# Fitting a nanobody to a tail fiber assembly protein

How do you grip a surface where greasy side chains sit among charges and hydroxyl groups? Covering the nonpolar parts pays, but every polar group stripped of water needs a new partner. That is the problem at this site on a tail fiber assembly protein from Enterobacteriaceae.

Here is the target: MINFKKFTSYTPDEDKSELVEAGVVFLRDENGNDWYECQKFFHENTIKIVYDSDNIVVSISNDVSTLWPVGASVAEIEILPEGVDINGNWMFDGKNVVERVRTADELKAMAESRRTG

Here is the starting nanobody, our first working design: EVQLVESGGGVVQPGGSLRLSCVASRIDVGIRWMAWYRQTPGNQRDWLATILTDRYIFYADSVKGRFTVSRDNAKNTVYLQMNSLRPEDTALYYCRDVDDNYWGQGTLVTVSS

Numbering runs sequentially along each chain, without an antibody scheme. All the structures and binding effects here are computed rather than measured.

## CDR2 and its neighbors

We begin in the binder's CDR2 loop, swapping tyrosine 56 to isoleucine and phenylalanine 58 to methionine. Tyr56 rests against target Tyr36 and hydrogen-bonds to target Gln39 and the Ser65 backbone, while Phe58 covers target Leu19 and Val24. Predicted binding is far weaker. No reliable binding arrangement emerges, perhaps because two aromatic rings are gone.

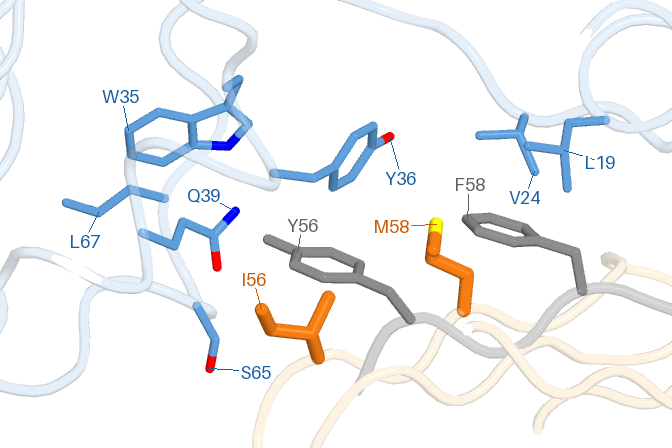
Tyrosine 56 to isoleucine and phenylalanine 58 to methionine, with old side chains gray, new ones orange, and target residues, including Val24 and Tyr36, blue. In every panel, a dashed line is a polar contact in that particular model; the text follows the consensus of the predictions, so the two can differ.

The next candidate takes leucine 52 to tyrosine and arginine 55 to glycine. Leu52 touches target Tyr36, and Arg55 forms a salt bridge with target Asp63. This is expected to hurt badly. The binder's placement becomes uncertain, and either added bulk or lost charge could be responsible.

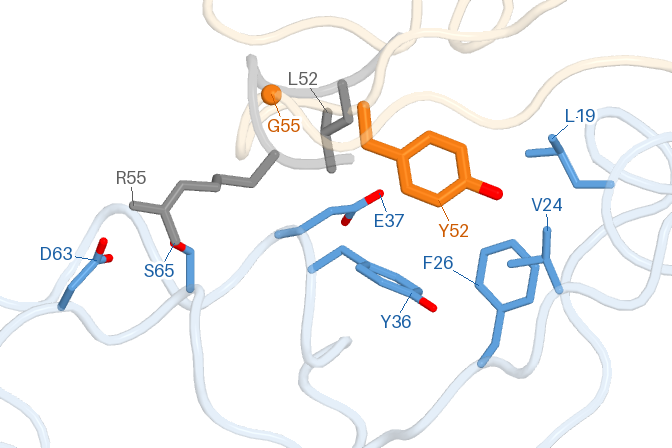
Leucine 52 to tyrosine and arginine 55 to glycine, overlaid near target Tyr36 and Asp63.

Now arginine 55 to glycine comes with tryptophan 33 to phenylalanine, in CDR1. Trp33 contacts target Lys16, Leu19, Phe26 and Tyr36, and hydrogen-bonds to Glu37. The result is a much poorer predicted binder, with no dependable fit. Phenylalanine lacks the indole's reach and donor, but we cannot separate that from losing the arginine.

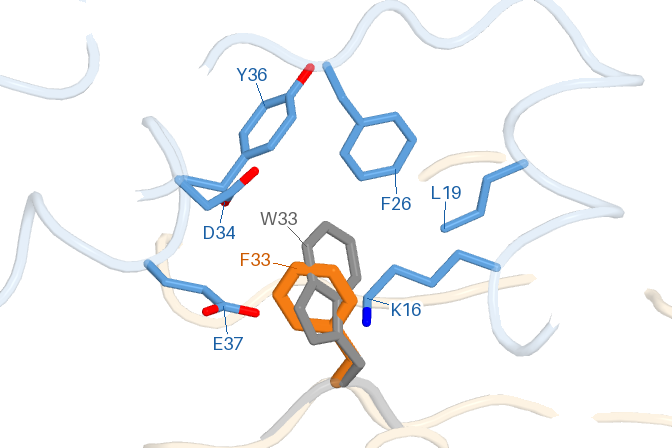
Tryptophan 33 to phenylalanine, overlaid near target Leu19, Phe26 and Glu37.

Consider tyrosine 56 to arginine with arginine 96 to tryptophan. Tyr56 sits against target Tyr36, Gln39 and Ser65, while Arg96, in CDR3, grazes target Asp15 and Glu18. The pair is predicted to weaken binding greatly. The complex is too uncertain to tell us why.

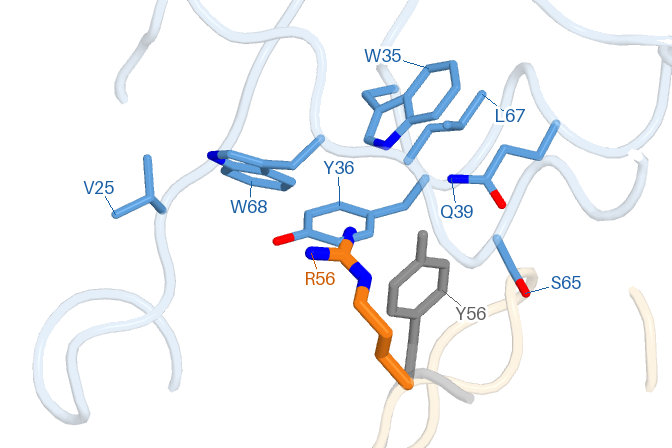
Tyrosine 56 to arginine, overlaid near target Tyr36, Gln39 and Ser65.

What about phenylalanine 58 to methionine alone, replacing the ring over target Leu19 and Val24? It is predicted to bind far worse. No clear docking survives, suggesting that a flexible chain cannot stand in for this flat, rigid ring.

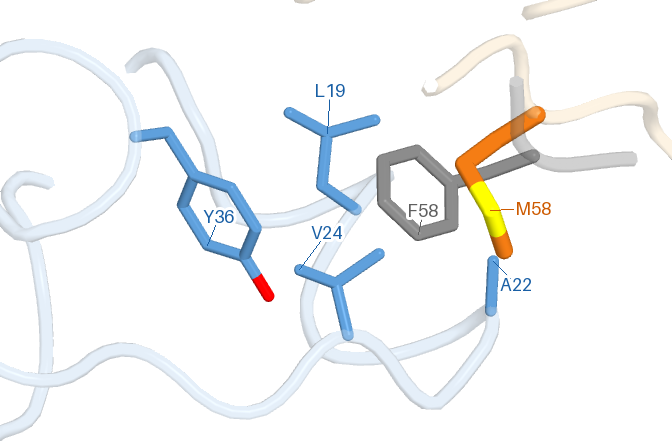
Phenylalanine 58 to methionine beside target Leu19 and Val24.

Next come leucine 52 to tryptophan and phenylalanine 58 to leucine, changing the residues that meet target Tyr36, Leu19 and Val24. Predicted binding is much weaker. Without a trustworthy structure, crowding at 52 and lost coverage at 58 both remain plausible.

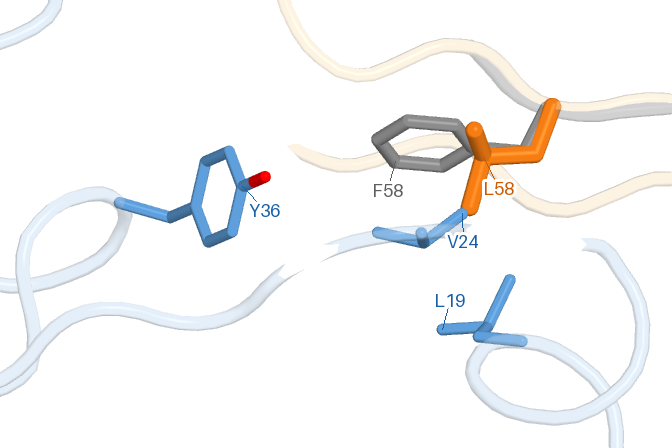
Phenylalanine 58 to leucine, overlaid near target Leu19, Val24 and Tyr36.

Another candidate pairs phenylalanine 58 to leucine with arginine 55 to lysine. Besides reaching target Asp63, Arg55 hydrogen-bonds to target Ser65. These swaps are expected to hurt severely, and leave the placement unresolved. Keeping one position greasy and the other positive is apparently not enough, so we stay with the starting design.

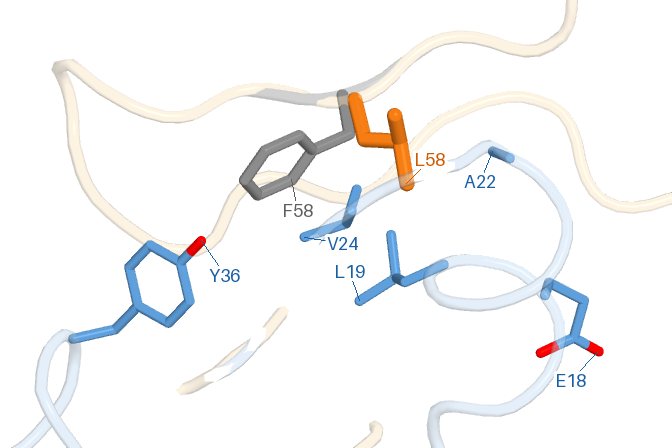
Phenylalanine 58 to leucine, overlaid near target Leu19, Ala22 and Val24.

## CDR3 and the aromatic contacts

In CDR3, we swap aspartate 99 to glutamate. Asp99 forms a salt bridge with target Lys16 but also lies near the negative charge of target Glu37. This is predicted to strengthen binding, and it enters the working design.

Glu99 holds no steady contact, and the binder shifts. Its Trp33 trades target Lys16, Phe26 and Glu37 for Val24, while framework Trp47 gains target Gly23 and a hydrogen bond to the Ala22 backbone. The benefit may come from this reseating or from relieved repulsion.

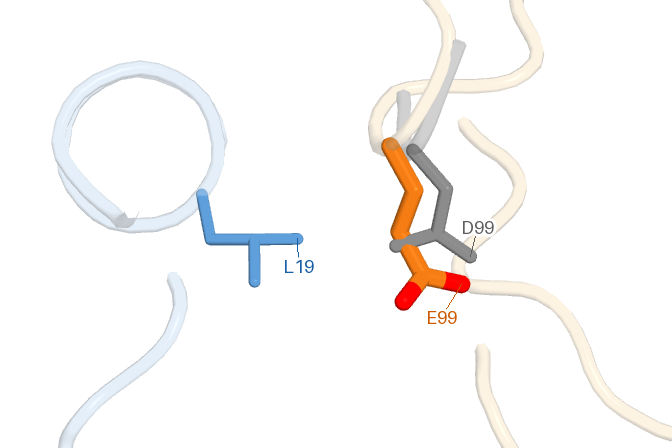
Aspartate 99 to glutamate, with the old binder overlaid and target Leu19 drawn.

From there, take tyrosine 56 to tryptophan and phenylalanine 58 to isoleucine. Tyr56 now also reaches target Trp35, Leu67 and Trp68, and Phe58 lies across target Gly23, Val24, Val25 and Trp68. This candidate is predicted to bind much worse. It finds no convincing position, which fits a need for Phe58, although either swap could contribute.

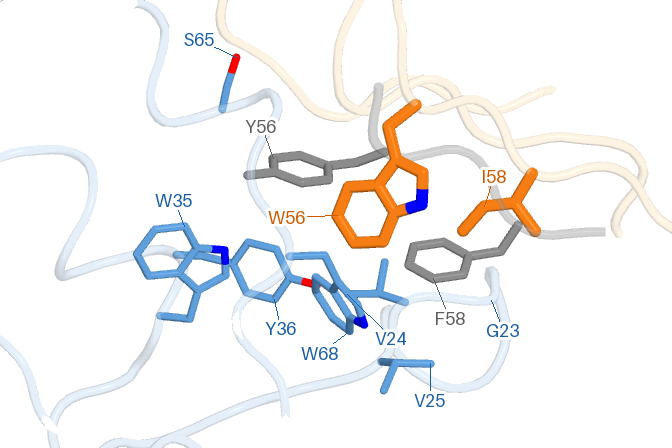
Tyrosine 56 to tryptophan and phenylalanine 58 to isoleucine near target Val24, Tyr36 and Trp68.

Now we try aspartate 54 to glutamine and valine 98 to isoleucine. Asp54, in CDR2, has no stable partner, while Val98, in CDR3, touches target Glu18, Leu19 and Ala22. This is a better predicted binder, and both swaps carry forward. Gln54 still lacks a partner, and Ile98 retains only target Glu18 and Leu19, so the contacts leave the gain unexplained.

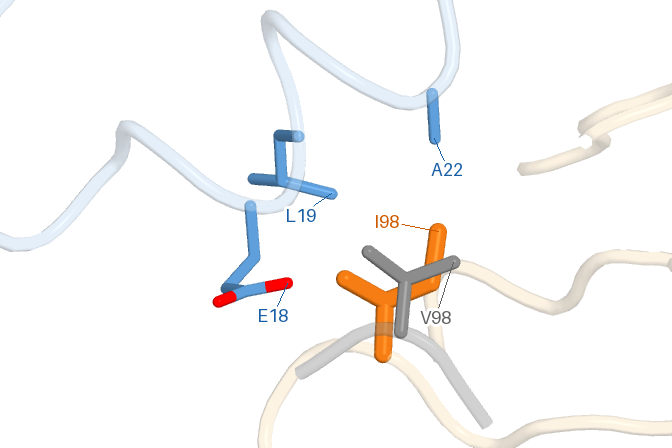
Valine 98 to isoleucine beside target Glu18, Leu19 and Ala22.

The next candidate combines arginine 55 to glycine with phenylalanine 58 to tyrosine. Arg55 currently leans on target Thr66, and Phe58 on target Gly23 through Val25. Predicted binding is far weaker, with no credible complex to inspect. Burying a hydroxyl might be costly, or glycine might loosen the loop.

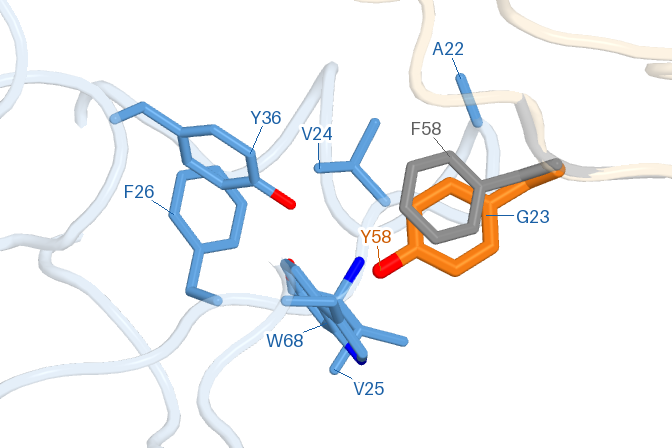
Phenylalanine 58 to tyrosine, overlaid near target Gly23, Val24 and Val25.

## CDR2 against target Tyr36 and Ser65

Take tyrosine 56 to asparagine. The tyrosine nestles among target Tyr36, Gln39, Ser65 and Trp68, hydrogen-bonding to target Trp35, Gln39 and the backbones of Ser65 and Leu67. The swap is expected to hurt greatly.

Asn56 keeps only target Tyr36 and Gln39, probably being too short for the rest. The binder also shifts: its Leu52 settles against target Tyr36, its Arg55 leaves target Thr66, and its Ile98 leaves target Glu18.

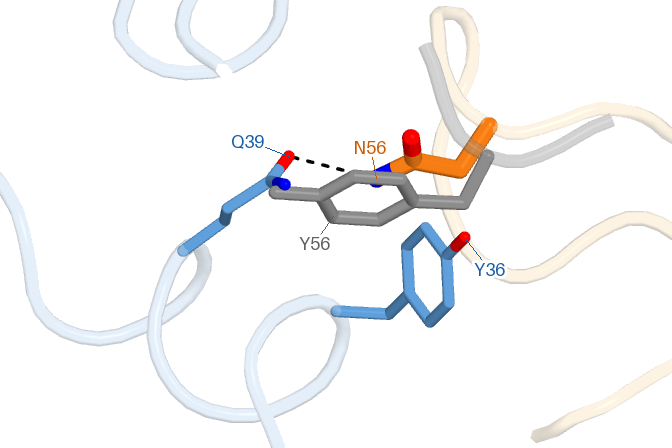
Tyrosine 56 to asparagine, with the old binder overlaid, near target Tyr36 and Gln39.

Next are leucine 52 to isoleucine and threonine 53 to tyrosine. The old residues just brush target Tyr36 and Ser65, respectively. This is a far poorer predicted binder. Ile52 remains marginal and Tyr53 reaches target Lys40, but the binder moves. Its Trp33 returns from target Val24 to Lys16 and Phe26, and its Trp47 loses target Gly23 and the Ala22 hydrogen bond. Undoing the earlier reseating may be the cost.

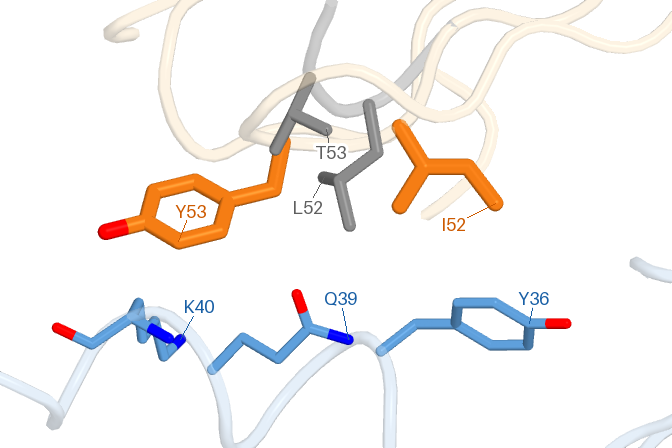
Leucine 52 to isoleucine and threonine 53 to tyrosine, with the old binder overlaid, near target Tyr36 and Lys40.

Now combine leucine 52 to glycine with tyrosine 56 to asparagine. Leu52 skims target Tyr36, and Tyr56 holds its network around target Gln39 and Ser65. The pair is predicted to bind better and joins the working design.

Gly52 makes no lasting contact, and Asn56 again meets target Tyr36 and Gln39. But binder Gln54 now rests on target Ser65, the backbone of binder Arg55 hydrogen-bonds to that serine, and binder Phe58 reaches target Trp68. Since asparagine alone is expected to hurt, glycine makes the difference in this setting, perhaps by letting the loop settle closer.

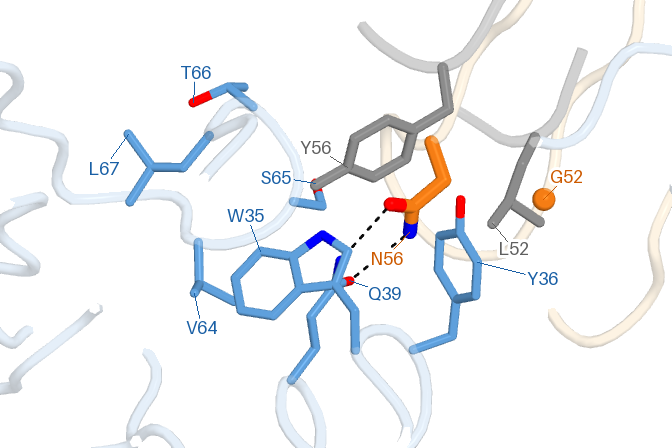
Leucine 52 to glycine and tyrosine 56 to asparagine near target Tyr36, Gln39 and Ser65.

In that loop, we swap glutamine 54 to threonine. Gln54 both touches and hydrogen-bonds to target Ser65. The change is predicted to weaken binding sharply. Thr54 still touches the serine, but its hydrogen bond is gone, as is the one from the binder's Arg55 backbone. A short, branched side chain may not support that geometry.

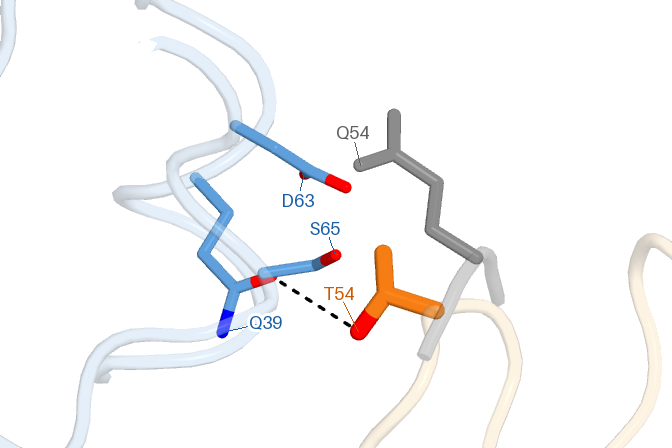
Glutamine 54 to threonine near target Gln39, Asp63 and Ser65.

Then come arginine 55 to serine and arginine 96 to glycine. These arginines form salt bridges with target Asp63 and Glu18, respectively. Predicted binding is much weaker. Ser55 scarcely reaches target Ser65, Gly96 has no steady partner, and binder Gln54 loses its packing against the serine. The missing salt bridges are a likely cause, though we cannot apportion the loss.

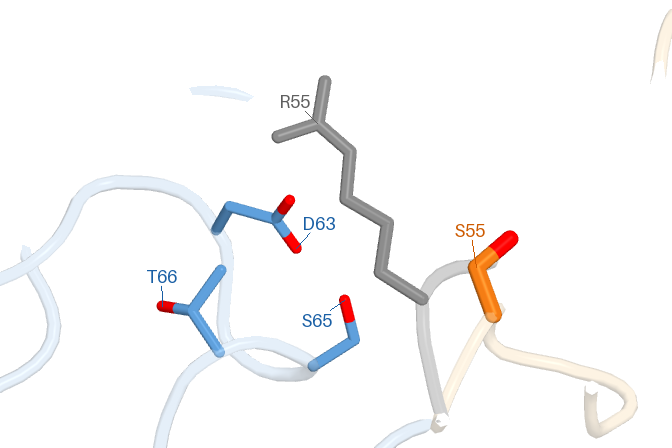
Arginine 55 to serine near target Asp63, Ser65 and Thr66.

Consider asparagine 56 to tryptophan, replacing a residue that touches target Tyr36 and hydrogen-bonds to Gln39. This candidate is predicted to bind worse. The indole spreads across target Trp35, Tyr36, Gln39, Ser65 and Trp68 and bonds to the Leu67 backbone. Yet the Gln39 hydrogen bond disappears, along with the one from the binder's Arg55 backbone to target Ser65. Those losses seem to outweigh the added packing.

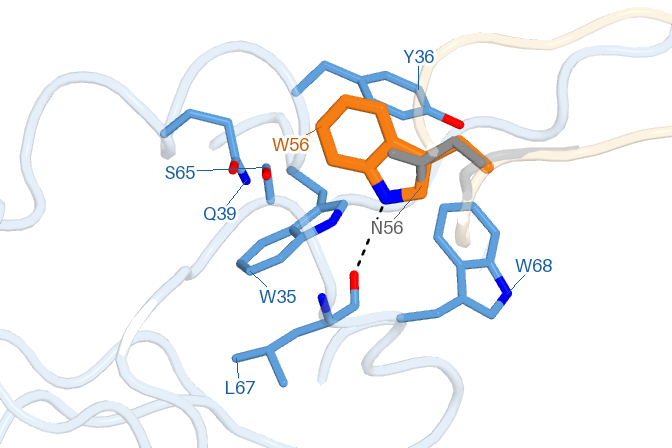
Asparagine 56 to tryptophan, with the old binder overlaid, among target Trp35, Tyr36, Gln39 and Trp68.

## The whole interface

The best design carries leucine 52 to glycine, aspartate 54 to glutamine, tyrosine 56 to asparagine, valine 98 to isoleucine and aspartate 99 to glutamate. It is a far better predicted binder than the start, with a confidently modelled interface.

Here is its sequence: EVQLVESGGGVVQPGGSLRLSCVASRIDVGIRWMAWYRQTPGNQRDWLATIGTQRNIFYADSVKGRFTVSRDNAKNTVYLQMNSLRPEDTALYYCRDIEDNYWGQGTLVTVSS

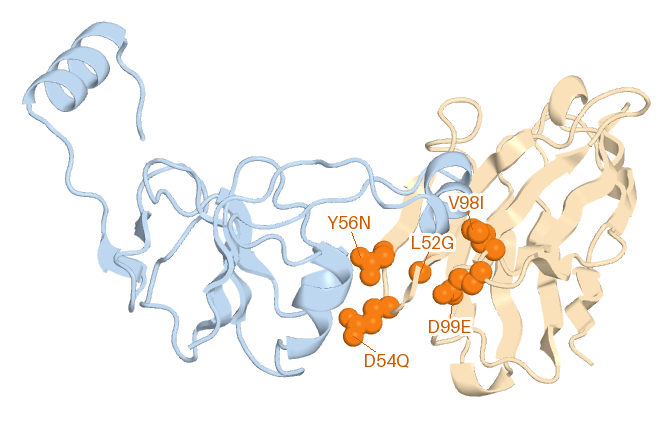
The final complex, with the target pale blue, the binder pale orange, and side chains that differ from the start as orange spheres.

So what does this target want? The predictions favor nonpolar cover from binder Trp33, Trp47, Phe58 and Ile98 over the target stretch from Leu19 to Val25. They favor arginines at binder positions 55 and 96, facing target Asp63 and Glu18, and glutamate over aspartate at 99. In CDR2, they favor the amides Gln54 and Asn56 bonding to target Ser65 and Gln39, provided Gly52 accompanies the asparagine.

They argue against replacing Phe58, shortening Gln54 to threonine, or removing both arginines. They also caution against adding bulk to CDR2 just to cover more surface, since well-placed hydrogen bonds appear to matter more there.